A nanobody for a carrier domain

The most distinctive residue of this site is a serine at the start of a helix, the place where carrier domains typically hold their phosphopantetheine arm. Our target is the carrier domain-containing protein from Actinomycetes, possibly just one domain of it, and our binder is a nanobody of 126 residues. Everything we say about binding comes from computed structures, and neither structures nor outcomes have been measured.

The target sequence is MTTTEQTEAIRTQVRAYLTEELATPVADDLNIFGAGLANSLFTIQLVTYVERAFGVQVGTDELDEVHFCSVDAITAFVAAKPARSVA

The starting nanobody is QVQLVESGGGSVQAGGSLRLSCAASGNTSSIIVVGWFRQAPGKEREGVAALEVATGNTYYADSVKGRFTVSLDNAKNTVYLQMNSLKPEDTALYYCAALVRLRGSSPPGRGLKLYWGQGTQVTVSA

Co-folded model of the target and the binder:
């Protein structure tokens, strides 16, 4: 599976999650905080989902709106994480 | 830096009430959001309620609006979840979560950390 195919798989999964949880279709580049679709409760829920769905950790300096504001942002964040190796 | 301890869980009949507490200790002045989450057996953890410390703004899942109220006692560093008109569907392990701003983080506004409590069980019988 190519890096592009891996990224598109992530994007598809994130898009589906946000569409379902926010009960509306979301464009991949829509800022869900700026559009008023996401609040503080949803923010914590979203971070938890991303960690569990993709097997990544959101580190100390990584929990911020620039990484989580859209389908595209979340996809890029997840795709940039190294494959998780369990110690 | 921050420790969270939930309490107040228990068993109650449908229609009853419970109040959960989340006592925070450590660097509590840096907490910006406190939230309540729950997980029923076989289900994903879901958001229940949240409170923004600076503004007092509150947010609720649709399934609990009008029945649950989140509040803050700053003097005790404790957040409460008042649960009224409880239903069997509210049965779950309830967790407190705190979003904390880390001082000295670079760039500014990017140093946030999410802390979780260990959970307290709520069981609502028909």
């Amino acid at each position: 599976m190519t890096t592009t195919e891996q990224t598109e798989a992530i994007r598809t999964q994130v898009r589906a999650y946000l569409t379902e949880e926010l009960a509306t279709p979301v464009a991949d580049d829509l800022n869900i905080f700026g559009a008023g679709l996401a609040n503080s409760l949803f923010t914590i829920q979203l971070v938890t989902y991303v960690e569990r769905a993709f097997g990544v950790q959101v580190g100390t300096d990584e929990l911020d709106e620039v990484h989580f504001c859209s389908v595209d942002a979340i996809t890029a964040f997840v795709a940039a994480k190294p494959a998780r190796s369990v110690a | 830096q921050v420790q969270l301890v939930e309490s107040g869980g228990g068993s109650v009949q449908a229609g009853g009430s419970l109040r959960l507490s989340c006592a925070a200790s450590g660097n509590t002045s840096s907490i910006i959001v406190v939230g309540w989450f729950r997980q029923a057996p076989g289900k994903e953890r879901e958001g229940v309620a949240a409170l923004e410390v600076a503004t007092g703004n509150t947010y609720y899942a649709d399934s609990v609006k009008g029945r649950f109220t989140v509040s803050l006692d700053n003097a005790k560093n404790t957040v409460y979840l008042q649960m009224n008109s409880l239903k069997p569907e509210d049965t779950a392990l309830y967790y407190c979560a705190a979003l904390v701003r880390l001082r000295g983080s670079s760039p500014p506004g990017r140093g946030l950390k999410l802390y979780w409590g260990q959970g307290t069980q709520v069981t609502v019988s028909a």

We number each chain sequentially, without an antibody numbering scheme. That serine is the target's Ser40. Its helix continues through Leu41, Ile44 and Val47 to Arg52, and beyond lie Thr60, Asp61 and Leu63. At the start, the nanobody's CDR1 and CDR2 meet Ser40, its framework lies along the helix, and CDR3 reaches toward Thr60 and Leu63. Every mutation is in the nanobody, and each variant is made from, and compared with, the best so far, our working design.

We begin with Ser106→Pro in CDR3, where the predicted bond with the target is about as strong as before. Proline restricts the backbone, but neither residue makes steady contact with the target. We keep serine.

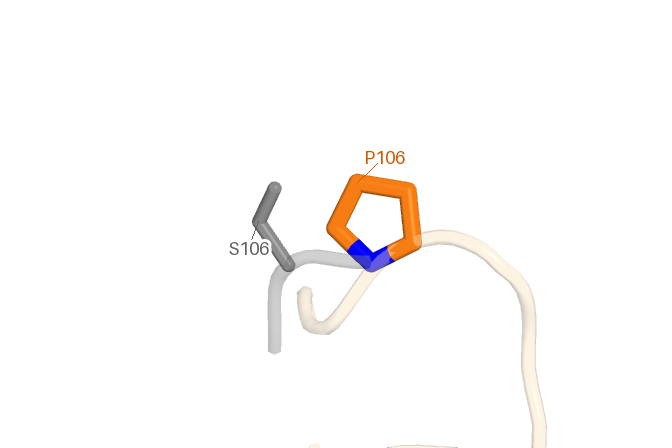
Ser106→Pro, with the old binder laid onto the new pose and no target residue near enough to draw; close-ups show old side chains in gray, new ones in orange and target residues in blue. Each close-up shows one of several predicted models, with close polar atoms joined by dashes; the text goes by what most predictions agree on, which may be fewer bonds.

Adding Leu114→Ile in CDR3 should make binding much tighter. Leucine touches the target's Ile44, whereas isoleucine reaches Ile44, Val47 and Leu63, although the binder's Leu99 loses its packing against Leu63. The two isomers differ in where they branch, and branching near the backbone apparently suits this hydrophobic patch. This becomes the working design.

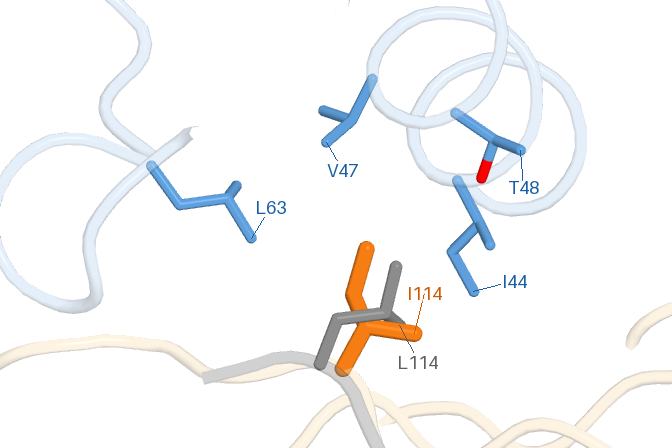
Leu114→Ile beside the target's Ile44, Val47, Thr48 and Leu63.

For Tyr59→Asn in CDR2 with Leu112→Ile in CDR3, the predicted effect on binding is strongly unfavorable. Tyr59 had rested against the target's Asn39 and Ser40, while Leu112 touched Leu63 and made a backbone-to-backbone hydrogen bond with Thr60. The variant cannot be placed reliably on the target. Losing the ring or branching beside that backbone bond could be responsible, and we keep neither mutation.

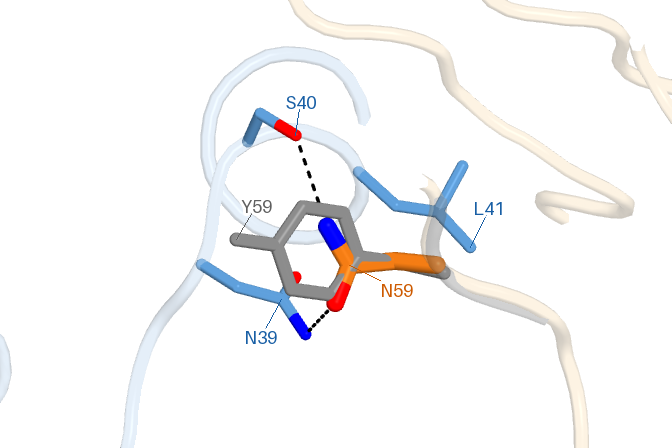
Tyr59→Asn near the target's Asn39, Ser40 and Leu41.

Leu99→Glu with Ile114→Leu, both in CDR3, seems to diminish predicted affinity greatly, and no trustworthy arrangement emerges. Leu99 only grazed the target's Ile44 and Leu63, but glutamate would bring a charge to that oily surface. The other mutation undoes our earlier gain, so we cannot separate their costs. Both are dropped.

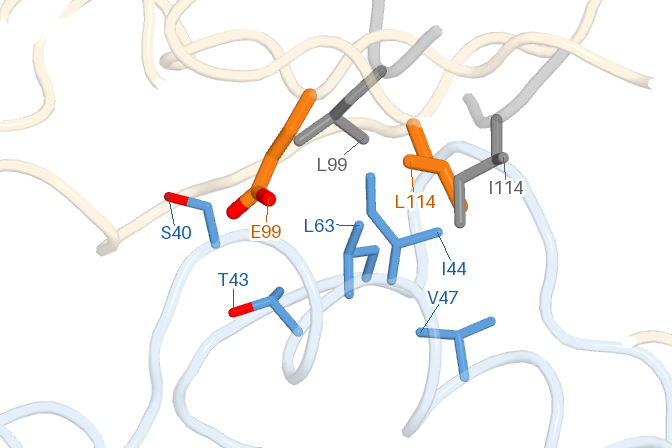
Ile114→Leu and Leu99→Glu with the target's Ser40, Thr43, Ile44, Val47 and Leu63.

In the variant with Tyr59→His and Leu99→Met, the predicted bond is stronger than in the working design. Histidine keeps a ring against the target's Asn39, adds a hydrogen bond to it, and trades contact with Ser40 for Leu41. Flexible methionine settles against Ile44, which leucine only brushed. Either could explain the gain, and both go forward.

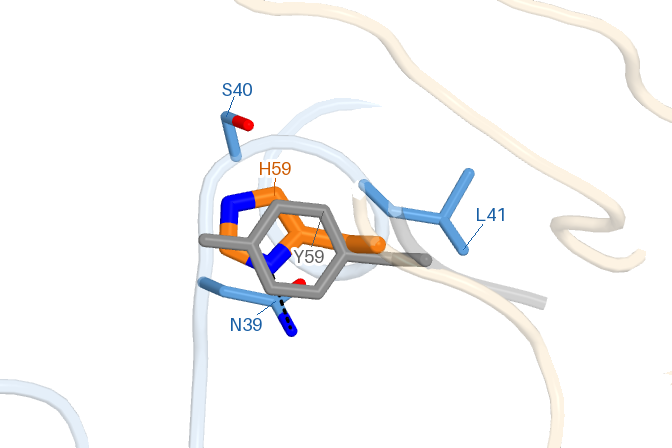
Tyr59→His beside the target's Asn39, Ser40 and Leu41.

Adding Ala50→Leu in CDR2 together with Ile114→Phe should make binding much weaker. The small Ala50 had sat against the target's Leu41, and Ile114 against Ile44, Val47 and Leu63. With both enlarged, the complex has no dependable model. Crowding is plausible at either place, and we discard the pair.

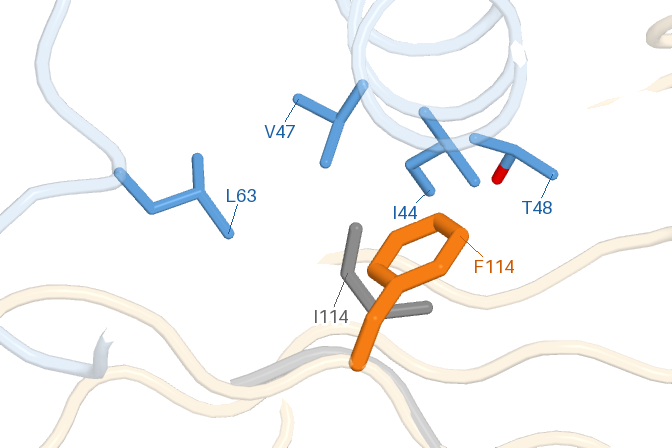
Ile114→Phe, laid onto the earlier pose, with the target's Ile44, Val47, Thr48 and Leu63.

The predicted effect of Gly111→Arg in CDR3 is unfavorable. Glycine hardly touches the target's Thr60 and Asp61, while arginine lies against Asp61 and forms a salt bridge. That sounds attractive, but the binder's His59 loses its hydrogen bond to Asn39. Perhaps the loop needs glycine's backbone freedom more than an exposed ion pair. Glycine stays.

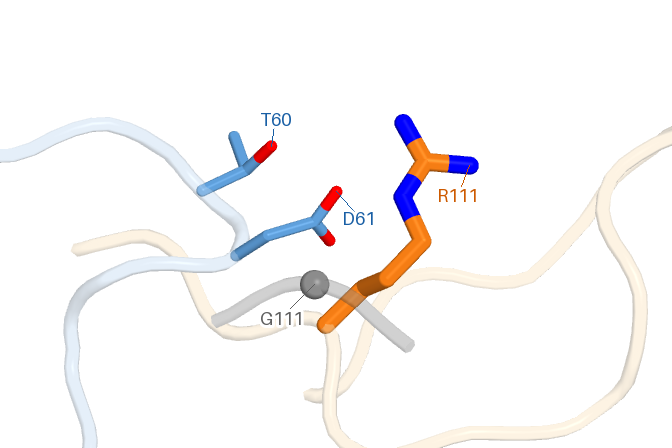
Gly111→Arg beside the target's Thr60 and Asp61.

Leu102→Gly in CDR3 seems to diminish predicted affinity sharply. Leucine had leaned on the target's Thr60, and without it the nanobody finds no convincing placement. Glycine removes the side chain and loosens the backbone, so we may be losing both a contact and the loop's shape. We keep leucine.

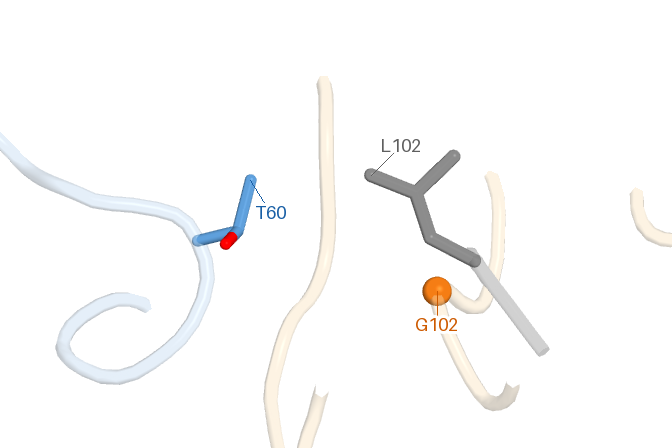
Leu102→Gly near the target's Thr60.

In the Thr55→Ser variant, the predicted bond is about as strong as in the working design. This CDR2 position has no lasting contact with the target either way, so removing a methyl group presumably matters little. Threonine remains.

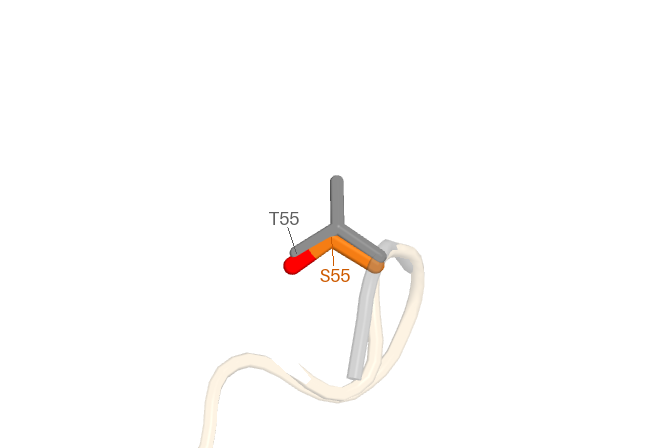
Thr55→Ser, with no target residue close enough to draw.

Adding His59→Val should make binding much weaker. Valine still touches the target's Asn39 and Leu41, but cannot hydrogen-bond through its side chain, and the binder's Met99 shifts from Ile44 to Thr43. Taking tyrosine, asparagine, histidine and valine together, we can infer that a ring with a polar group suits this spot. Histidine stays.

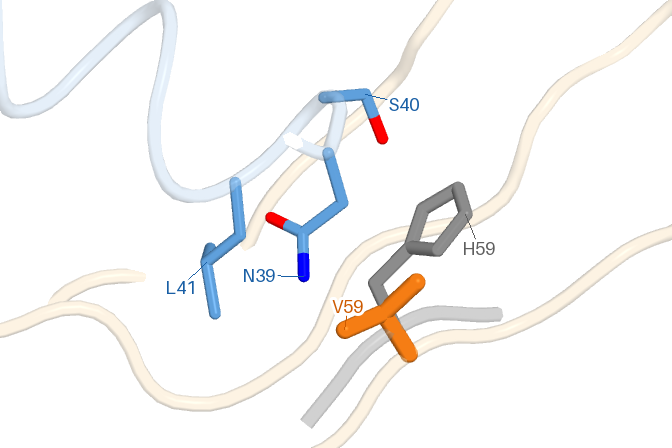
His59→Val beside the target's Asn39, Ser40 and Leu41.

For Pro107→Thr with Arg110→Glu, both in CDR3, the predicted effect is strongly unfavorable. In the working design, Pro107 rests on the target's Asp61 and Arg110 just skims Thr60, but the variant yields no reliable complex. We lose a rigid proline and introduce negative charge near an acidic stretch of the target. Either might hurt, and neither is kept.

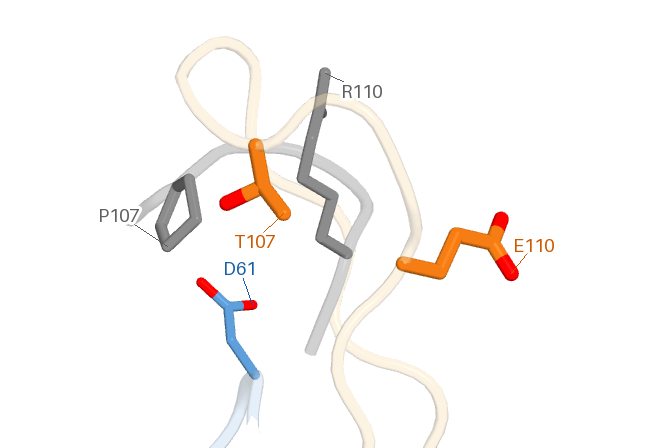
Arg110→Glu and Pro107→Thr, laid onto the earlier pose, with the target's Asp61.

Ala50→Pro with Leu102→Lys seems to diminish predicted affinity greatly, again leaving the binding position uncertain. The original residues touched the target's Leu41 and Thr60, respectively. Proline could distort the strand leading into CDR2, and lysine puts a charge where a hydrophobic side chain sat. We cannot divide the blame, and we set both aside.

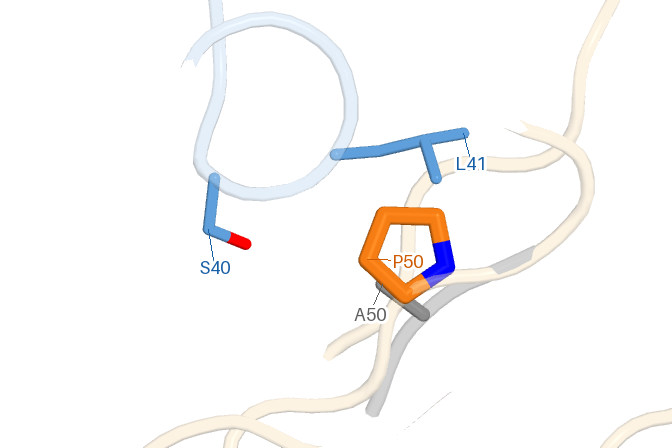
Ala50→Pro, laid onto the earlier pose, with the target's Ser40 and Leu41.

In the variant with Val33→Thr in CDR1 and Leu102→Trp, the predicted bond is far weaker than in the working design. Threonine still touches the target's Ser40, and tryptophan still touches Thr60. Elsewhere, though, the binder's Glu44 stops packing against Arg52, and His59 loses its hydrogen bond to Asn39. The added polarity or bulk may shift the whole nanobody. Neither mutation goes forward.

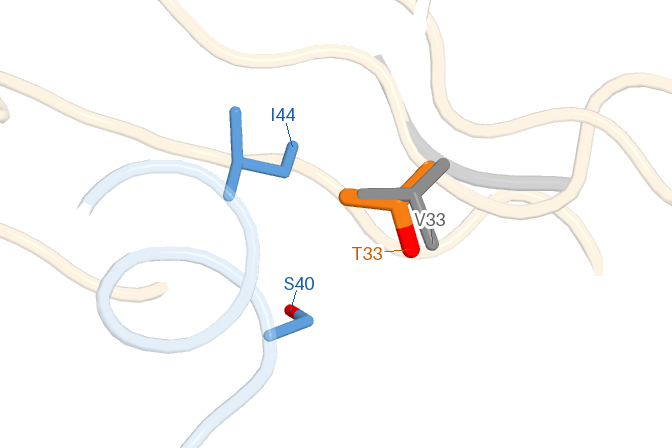
Val33→Thr beside the target's Ser40 and Ile44.

Adding Leu112→Lys should make binding tighter. Like leucine, lysine touches the target's Leu63 and holds the backbone hydrogen bond with Thr60, so the contacts do not explain the gain. Possibly its long carbon chain does the packing while its positive tip suits the acidic neighborhood. This is our new working design.

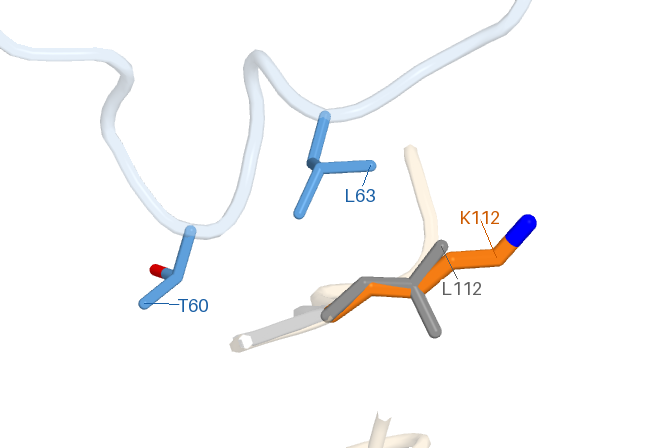
Leu112→Lys beside the target's Thr60 and Leu63.

The predicted effect of Ile114→Phe on its own is strongly unfavorable. Isoleucine's fit against the target's Ile44, Val47 and Leu63 gives way to a complex that cannot be modelled with confidence, probably because the ring is too bulky. This mutation could therefore account for the earlier result with Ala50→Leu, leaving that one's own effect unknown. We keep isoleucine.

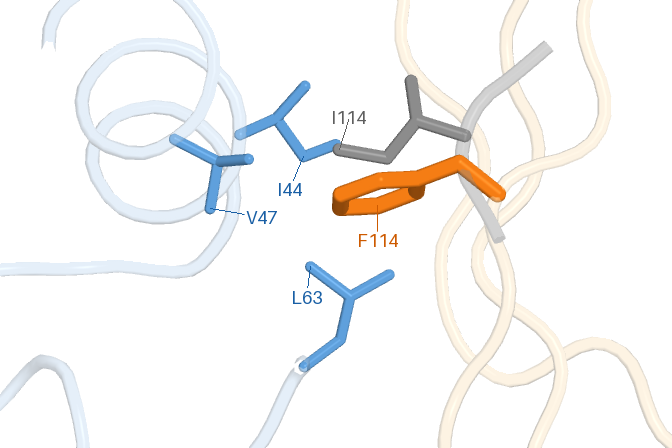
Ile114→Phe with the target's Ile44, Val47 and Leu63.

Ser106→Gly seems to leave predicted affinity intact. Neither residue touches the target consistently. Serine, rigid proline and flexible glycine all fare alike here, which suggests a tolerant part of the loop. The working design is unchanged.

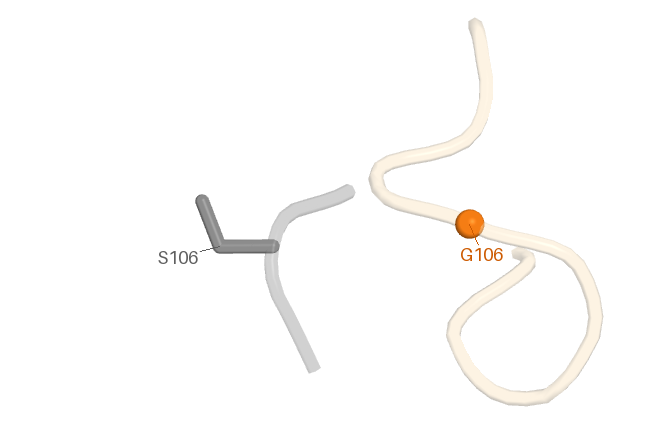
Ser106→Gly, with the old binder laid onto the new pose and no target residue near enough to draw.

In the variant with Ala50→Ser and Gly111→Glu, the predicted bond is far weaker than in the working design. Serine keeps contact with the target's Leu41 and adds a hydrogen bond to Ser40, but the binder's His59 comes away from Leu41. Glutamate, where glycine barely reached, meets Thr60 and Asp61 and hydrogen-bonds to Thr60, yet its negative charge lies close to Asp61's. Repulsion may outweigh the new bonds, although we cannot clear the serine. Both are dropped.

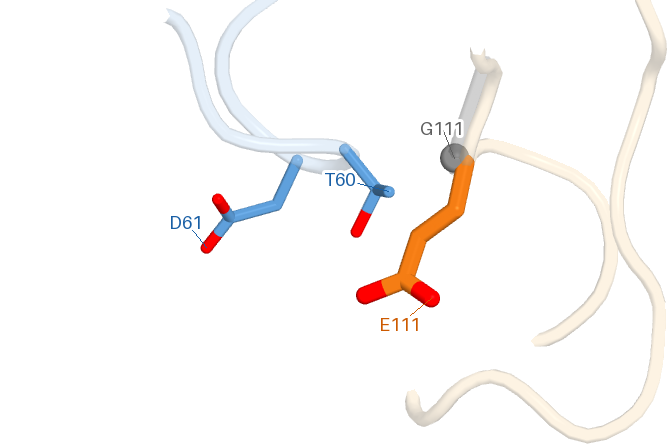
Gly111→Glu beside the target's Thr60 and Asp61.

Adding Lys112→Ser should make binding weaker. The backbone hydrogen bond with the target's Thr60 survives, as does contact with Leu63, so again the contacts offer no explanation. Serine lacks both length and charge, and this fits our inference that a long, positive side chain suits the position. Lysine stays.

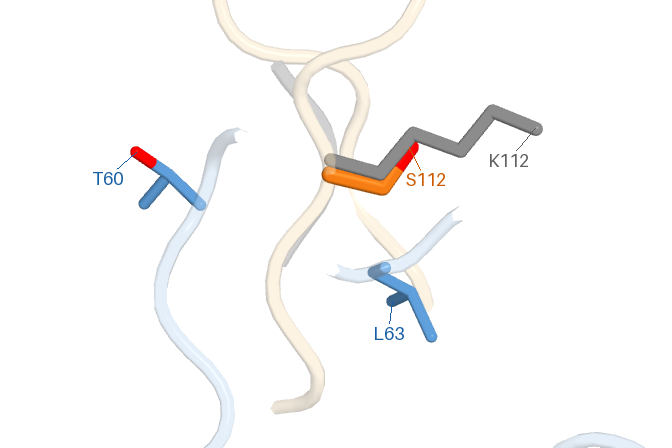
Lys112→Ser beside the target's Thr60 and Leu63.

The predicted effect of Lys113→Thr in CDR3 is unfavorable. Lysine lies against the target's Thr60, whereas the shorter threonine only grazes Thr60 and Leu63. In the framework, the binder's Glu44 also loses contact with the target's Tyr49, and its Trp116 with Thr48. The lysine may help seat the broader interface, and we retain it.

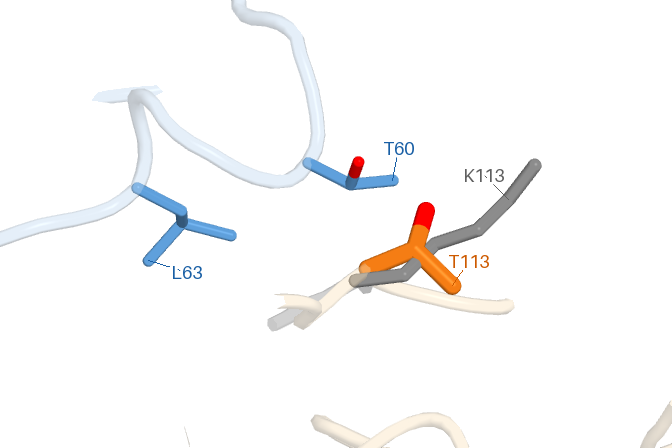
Lys113→Thr beside the target's Thr60 and Leu63.

Our best design, then, carries Tyr59→His, Leu99→Met, Leu112→Lys and Leu114→Ile. It has a confidently modelled interface and is predicted to bind far better than the starting nanobody.

Its sequence is QVQLVESGGGSVQAGGSLRLSCAASGNTSSIIVVGWFRQAPGKEREGVAALEVATGNTHYADSVKGRFTVSLDNAKNTVYLQMNSLKPEDTALYYCAAMVRLRGSSPPGRGKKIYWGQGTQVTVSA

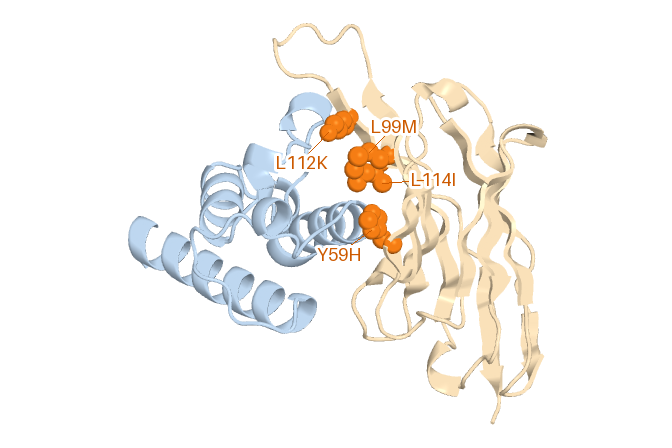
The final complex, with the target in pale blue, the binder in pale orange and the side chains that differ from the start as orange spheres.

So what does this target want? The predictions favor hydrophobic side chains of the right shape along its helix. The clearest case is the binder's Ile114, which spans the target's Ile44, Val47 and Leu63 and is preferred to both leucine and phenylalanine. The binder's Met99 and its framework residues Phe37 and Trp116 also gather on Ile44. Framework Gly47 hydrogen-bonds through its backbone to the target's Gln45, and Glu44 forms a salt bridge with Arg52, though we never vary these framework positions.

Around the target's Ser40, the favored design has Val33 packing and Glu52 hydrogen-bonding, with a small Ala50 against Leu41. The binder's position 59 appears to want a polar ring against Asn39 and Leu41, although the histidine's hydrogen bond is absent from the final model. Around the target's Thr60 and Leu63, the predictions favor a CDR3 with leucine at 102, glycine at 111, and lysines at 112 and 113, with the backbone of 112 bonded to Thr60. Binder positions 55 and 106 seem indifferent to the changes tried.

The predictions discourage bulk at 114, valine at 59, stripping the side chain from 102, and shortening either lysine. More tentatively, since those mutations come in pairs, they discourage replacing Ala50 or bringing negative charge near the target's Asp61. And even a new salt bridge to Asp61 comes with weaker predicted binding when it costs the loop its glycine.